# Mutating a minibinder against ribosomal protein L18

The target is 50S ribosomal protein L18 from Candidatus Roizmanbacteria.

Target sequence: MRKSIARKIKAKRRVSPNVIGTEKRPRINVFRSNLYLFVQAINDDKKQTLVAYSTRHVQKEKEYKKITKTKQAFVLGERLAEKLLNLKINEAVFDRSCYIYKGRVKAVAEGLRLAKIKI

Starting binder: GPELERAKAELAAMLRQGIYVQQEFREIAARIRRAGASPELERRIARMENSPFTPEMFDELLDELEQ

In silico complex, binder last:
């Protein structure tokens, strides 16, 4: 078999088989940079994002500047949960494949849980 | 026309808050398409409808909406 086929097989295994989002239990994916967070709730069946939040444009707001990056991540989780609940979605699967589960990434998950999303 | 500019302003307001909600985005996008979106605006809207999308796609669409 050619090398390109072997890469496609490995790429499939890099996608965790236990982290697949649906419309009623979306996958929570986190993008973290030094500057901001971007979080998506993804329906993998349709390859569509249901809700997304970014701190990129709101980081300069007075209320956000008063709190740590970790607290900002927690608040983001709470706000994401609010939108999910408005869509009648009370469950999600948290995608940990790209980052160690600590700090800002963990704070997003804790914000979701406090706001009553089952992860 | 005025409907196009209103719909563009509404979509820009959502993105400026750092927010994407699929149903609301699609409703506003439908209004933009009916009012006659430019090819570049249509291309950027279609990119945002696919997942996963990147934070840069937020900025690119916002820049296009505000031209």
């Amino acid at each position: 078999m050619r090398k390109s086929i072997a890469r496609k097989i490995k790429a499939k295994r890099r996608v965790s088989p236990n982290v697949i989002g649906t419309e009623k239990r979306p996958r929570i994916n986190v993008f973290r940079s030094n500057l901001y967070l971007f979080v998506q709730a993804i329906n993998d069946d349709k390859k569509q994002t249901l809700v997304a939040y970014s701190t990129r444009h709101v980081q300069k707001e007075k209320e956000y500047k008063k709190i740590t990056k970790t607290k900002q991540a927690f608040v983001l989780g709470e706000r994401l949960a609010e939108k999910l609940l408005n869509l009648k979605i009370n469950e999600a699967v948290f995608d940990r494949s790209c980052y160690i589960y600590k700090g800002r990434v963990k704070a997003v998950a804790e914000g979701l849980r406090l706001a009553k999303i089952k992860i | 026309g005025p409907e196009l500019e209103r719909a563009k302003a509404e979509l820009a307001a959502m993105l400026r808050q750092g927010i994407y909600v699929q149903q609301e985005f699609r409703e506003i996008a439908a209004r933009i398409r009916r009012a006659g979106a430019s090819p570049e605006l249509e291309r950027r809207i279609a990119r945002m409808e696919n997942s996963p999308f990147t934070p840069e796609m937020f900025d690119e669409l916002l820049d296009e909406l505000e031209q």

All structures here are computed, and each mutation's effect is inferred from those predictions rather than measured.

## The binder's strand and flanking loops

The first mutant is G18N+Y20E+N50L. The binder's loop residue G18 makes a backbone hydrogen bond with target S54, and its strand residue Y20 lies across target T49, L50, V51 and A52, pairing backbones with A52. N50 only grazes target K47. This mutant is predicted to bind far more weakly, so the starting binder stays. The pose changes: N18 now hydrogen-bonds to the target backbone at L50 and A52, while E20 merely brushes H57. Losing either the glycine or the ring could upset the strand pairing.

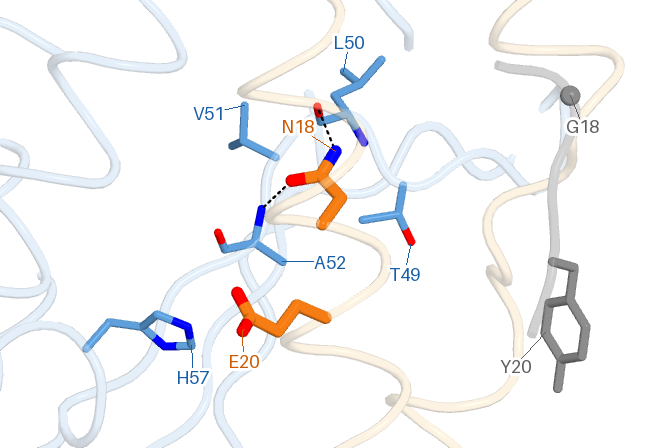
G18N and Y20E near target T49 to A52 and H57, with the old binder overlaid on the new pose, old side chains gray, new ones orange and target residues blue. Here and below, any dashes link polar atoms that lie close in one sampled model; the text counts only contacts that most of the models share.

Next is R16Q+Q22L. R16 has only marginal contact with target H57, while Q22, just past the strand, hydrogen-bonds to target Q48 and rests on L50. Predicted binding is tighter, making this the best design so far. Q16 stays peripheral. L22 keeps the backbone bond to target L50 and packs on both L50 and Q48. Nonpolar packing plausibly outweighs the lost Q48 hydrogen bonds from binder positions 22 and 26, though R16Q may contribute.

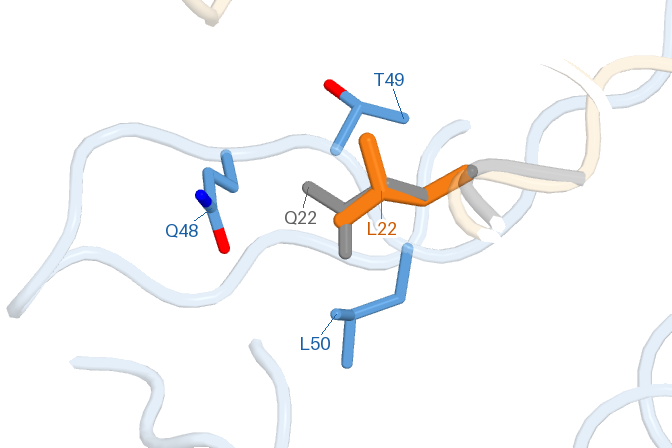
Q22L beside target Q48, T49 and L50.

G18L+I19E replaces the glycine bonded to target S54 and the strand isoleucine lying against target Y53. The pair is predicted to bind much more weakly and is dropped. The model cannot place it reliably, so contacts offer no explanation. Leucine may crowd the loop, or glutamate may suit Y53 poorly.

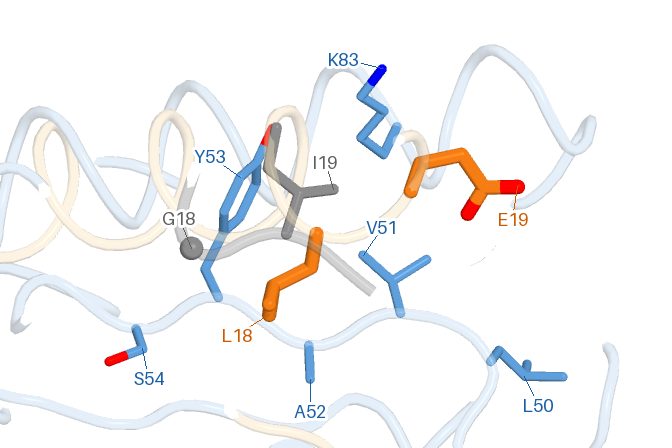
G18L and I19E overlaid on the earlier pose, near target L50 to S54 and K83.

In S51G+D59E, the binder's S51 shares a backbone hydrogen bond with target K47, and D59, in the last helix, forms a salt bridge with target R56 and a hydrogen bond with H57. Predicted binding is about the same, and neither mutation is kept. G51 retains its bond and adds one to target T49, while E59 reproduces the aspartate's contacts. New polar contacts nearby may be offset by lost packing on target F31, F38 and A52.

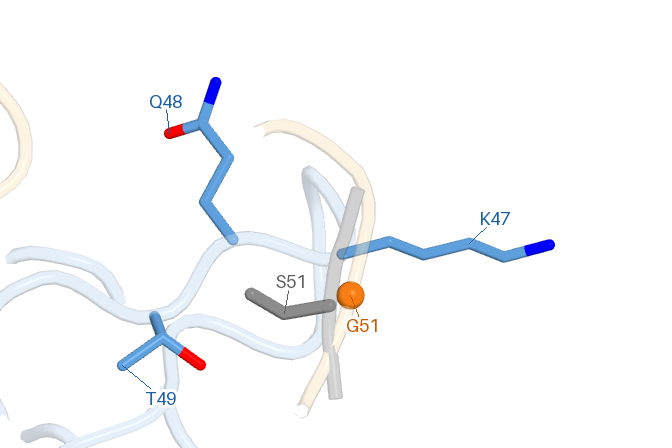
S51G next to target K47, Q48 and T49.

## The surface around target F38 and A52

E49A+F53Y changes a glutamate that skims target K47 and Q48, and a loop phenylalanine packed on target F38, T49 and A52. The model predicts far weaker binding, so both are discarded. Y53 keeps the phenylalanine's contacts, but A49 loses touch with the target and the binder's S51 loses its bond to K47. The loop may have loosened, or the added hydroxyl may be awkward to bury.

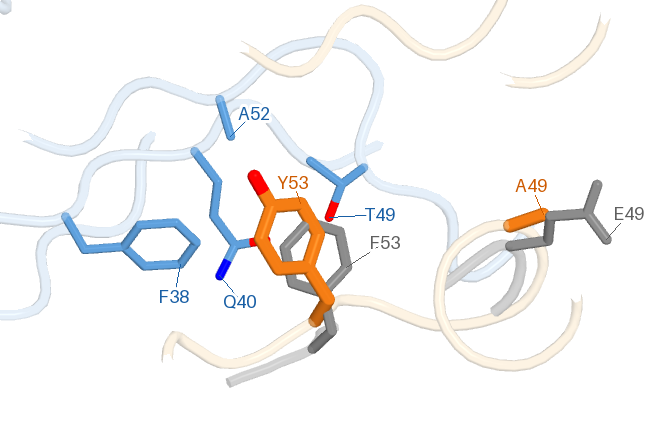
F53Y and E49A, with target F38, Q40, T49 and A52.

Y20Q+Q23L+P52H alters the tyrosine on target T49 and A52, a glutamine at the fringe of target L87, and a loop proline resting on target I42. This mutant is also expected to bind much more weakly and is set aside. No dependable pose emerges. Losing the aromatic surface and losing proline's rigidity are both reasonable suspects.

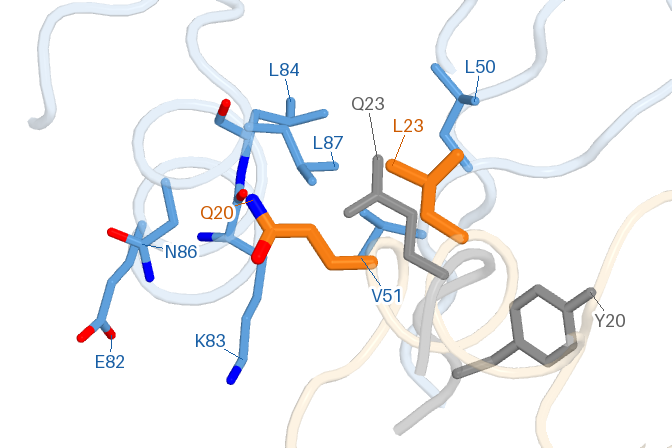
Y20Q and Q23L overlaid on the earlier pose, near target L50, V51, K83 and L87.

Y20F+I45L+F53V changes both aromatic residues covering target T49 and A52, plus I45, which has no steady target contact. It is predicted to bind more tightly and becomes the best design so far. F20 preserves the tyrosine's contacts, and L45 stays off the target. V53 gives up target A52 but still packs on F38 and T49, adding a backbone hydrogen bond to T49 alongside the one to Q40. Elsewhere, binder E24 gains a salt bridge to target K83, Q23 settles on L87, and E49 bonds to Q48. A smaller residue at 53 may let the loop sit closer, although no mutation is tested alone.

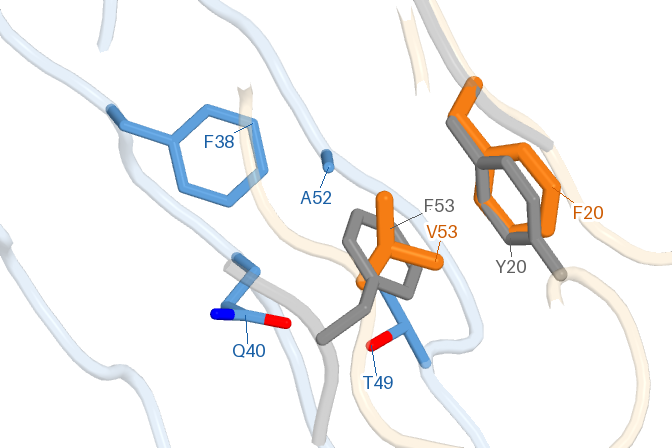
F53V and Y20F against target F38, Q40, T49 and A52.

## The rim near target H57, K83 and L87

I19Y+L62N swaps the isoleucine on target Y53 and a leucine just within reach of target H57. Computed binding hardly changes, and the mutant is not kept. Y19 touches target K83 as well as Y53, while N62 drifts out of contact. Either both changes matter little or they cancel.

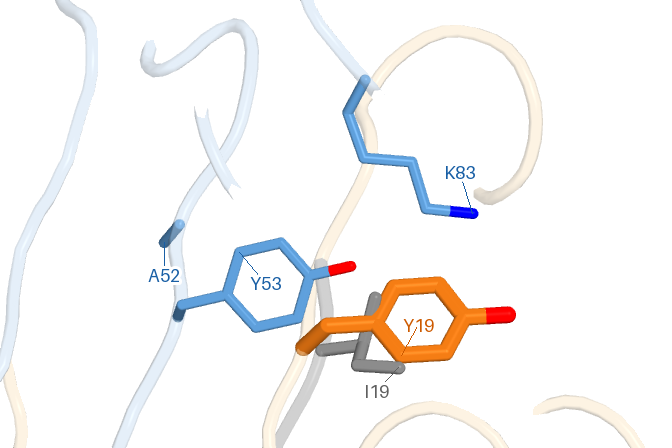
I19Y with target A52, Y53 and K83.

L22V+R26S+L62E involves the leucine on target Q48 and L50, plus two residues with only glancing contacts, R26 to target Q48 and L62 to H57. Again predicted binding holds level, so the best design so far stands. V22 makes the leucine's contacts, S26 makes none, and E62 hydrogen-bonds to target H57. A smaller nonpolar side chain seems adequate at 22.

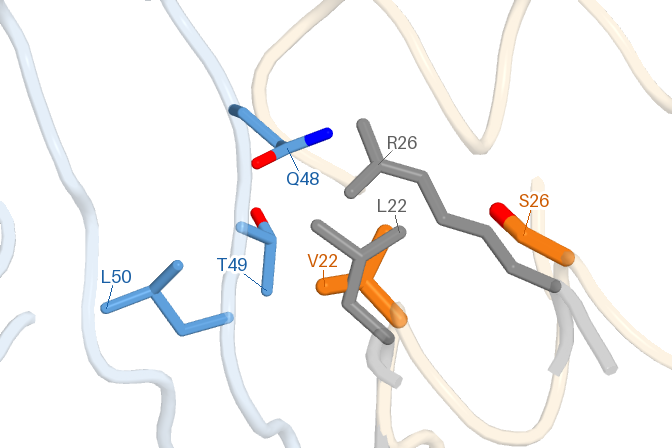
L22V and R26S near target Q48, T49 and L50.

Q23N+A35S shortens the glutamine lying on target L87 and changes an alanine away from the interface. The prediction is essentially unchanged, and both are left behind. N23 hardly reaches L87 and S35 makes no steady target contact, suggesting that the L87 contact contributes little.

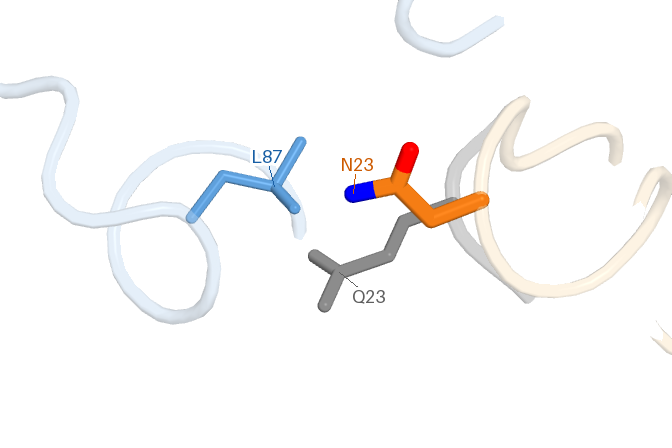
Q23N beside target L87.

K8M+I19E combines a first-helix position that has no steady target contact with another change to the isoleucine on target Y53. This mutant is predicted to bind more tightly and takes over as the best design so far. M8 stays off the target. E19 still packs on Y53 and adds a salt bridge to target K83, while binder D59 and L62 pack on target R56 and H57. Glutamate suits this spot because its methylenes can lie on the ring while its charge meets the lysine. That is the likelier source of the gain, and it points to G18L as the trouble in G18L+I19E.

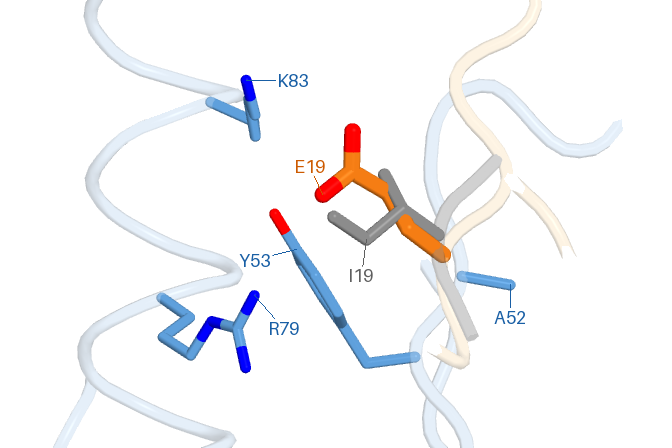
I19E among target A52, Y53, R79 and K83.

## The loops and helices around the strand

L15V+G18Y changes a leucine that grazes target H57 and the glycine bonded to target S54. Predicted binding is far weaker, and the mutant is dropped. Its placement is too uncertain to read contacts from. Glycine allows tight approaches and backbone angles that other residues disfavor, and this loop may need either.

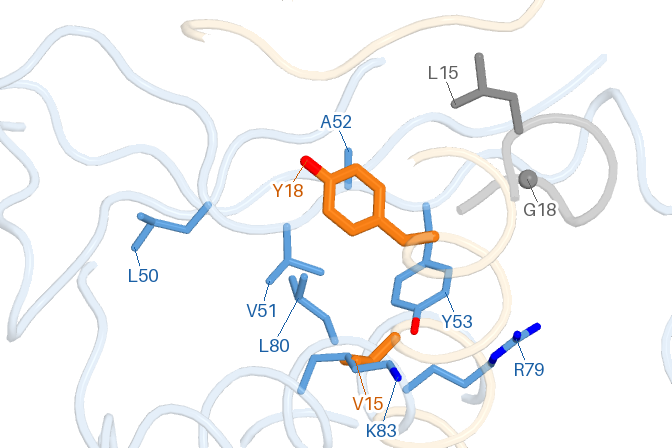
G18Y and L15V overlaid on the earlier pose, near target L50 to Y53, R79 and K83.

With N50A+S51Y, the residues replaced are an asparagine at the edge of target K47 and Q48 and the serine whose backbone bonds to K47. The mutant is predicted to bind more weakly and is not kept. A50 remains marginal, but Y51 loses the backbone bond. Since glycine preserved it, a bulky ring probably fits this loop poorly.

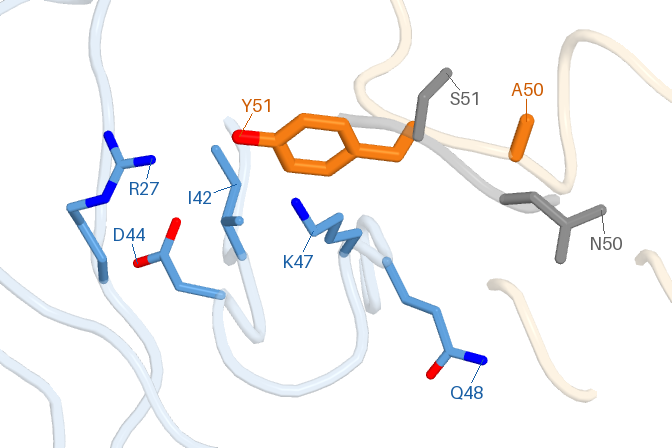
S51Y and N50A near target R27, I42, D44, K47 and Q48.

G18D+N50G revisits the glycine at target S54 and the asparagine beside target K47 and Q48. The model expects much weaker binding, so neither carries forward. There is no trustworthy pose. Every G18 replacement has come with a large predicted loss, which implicates that position even though each had companion mutations.

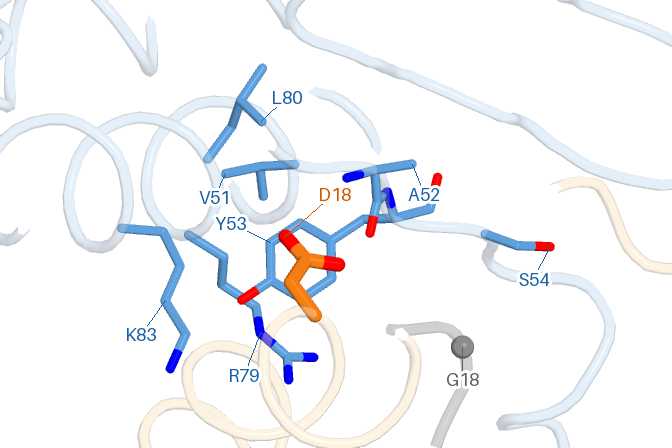
G18D overlaid on the earlier pose, near target V51 to S54, R79 and K83.

Q16K+P55A changes a glutamine brushing target H57 and V58, and the last helix's proline, which sits against target F31, Y36 and F38. Predicted binding stays about level, and the mutant is passed over. K16 remains peripheral. A55 keeps Y36 and F38 but loses F31, and binder F20 slips off target A52. A small nonpolar residue apparently suffices on this aromatic patch.

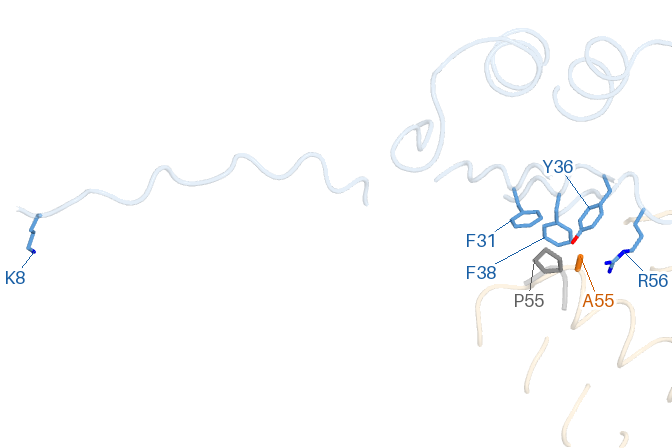
P55A with target F31, Y36, F38 and R56.

V21D+L62I replaces the strand valine packed on target K83 and the leucine on target H57. It is predicted to bind more weakly and is discarded. D21 forms a salt bridge with K83, but binder E19 loses its own, and I62 leaves H57. The likely cost is trading one salt bridge for another while giving up packing, and aspartate also favors strands less than valine does.

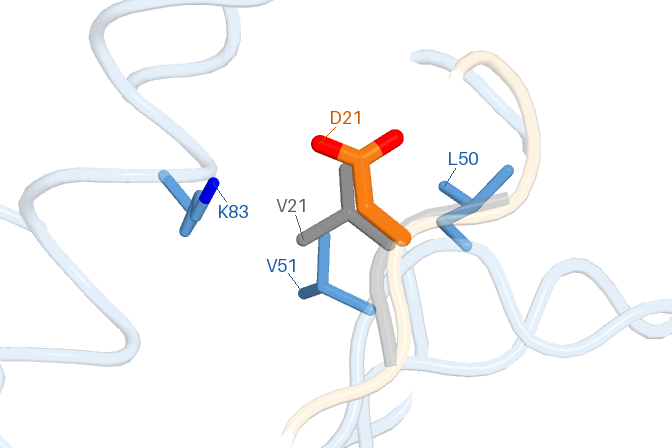
V21D near target L50, V51 and K83.

F20M+P52H changes the phenylalanine on target T49 and A52 and the proline on target I42 and K47. Binding is predicted to be far weaker, so the best design so far is unchanged. The model finds no convincing pose. As with Y20Q+Q23L+P52H, the ring and the proline go together, so their effects cannot be separated.

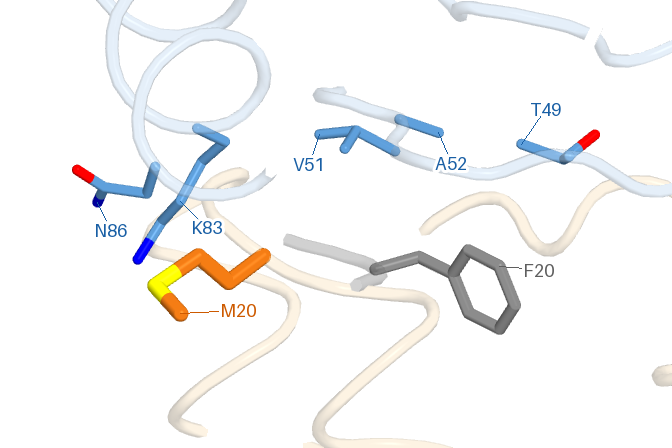
F20M overlaid on the earlier pose, near target T49, V51, A52, K83 and N86.

## The whole interface

The best design overall carries K8M+R16Q+I19E+Y20F+Q22L+I45L+F53V. It has a confidently modelled interface and is predicted to bind far more tightly than the starting binder.

Final binder: GPELERAMAELAAMLQQGEFVLQEFREIAARIRRAGASPELERRLARMENSPVTPEMFDELLDELEQ

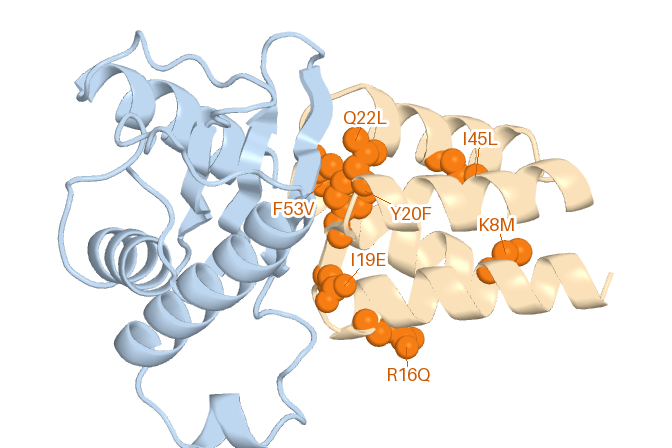
The final complex, with the target pale blue, the binder pale orange and the side chains that differ from the start as orange spheres.

The predictions favor a binder that pairs its backbone with the target's strand, using positions 18, 20 and 22 to meet target S54, A52 and L50. They favor glycine at 18, an aromatic ring at 20, and leucine or valine at 22. Target K83 is best served by glutamates at binder 19 and 24, with valine at 21 for packing.

Along the binder's later loop, the preferred arrangement is a small residue at 51, proline at 52 and valine at 53, covering target K47, I42, T49 and F38. In the last helix, proline or alanine at 55 meets the target's aromatic patch, F58 rests on target F38 and H57, and an acidic residue at 59 pairs with target R56.

The changes to avoid, all judged from combined mutations, are any side chain at 18, a nonaromatic residue at 20, aspartate at 21, tyrosine at 51 or 53, and histidine at 52.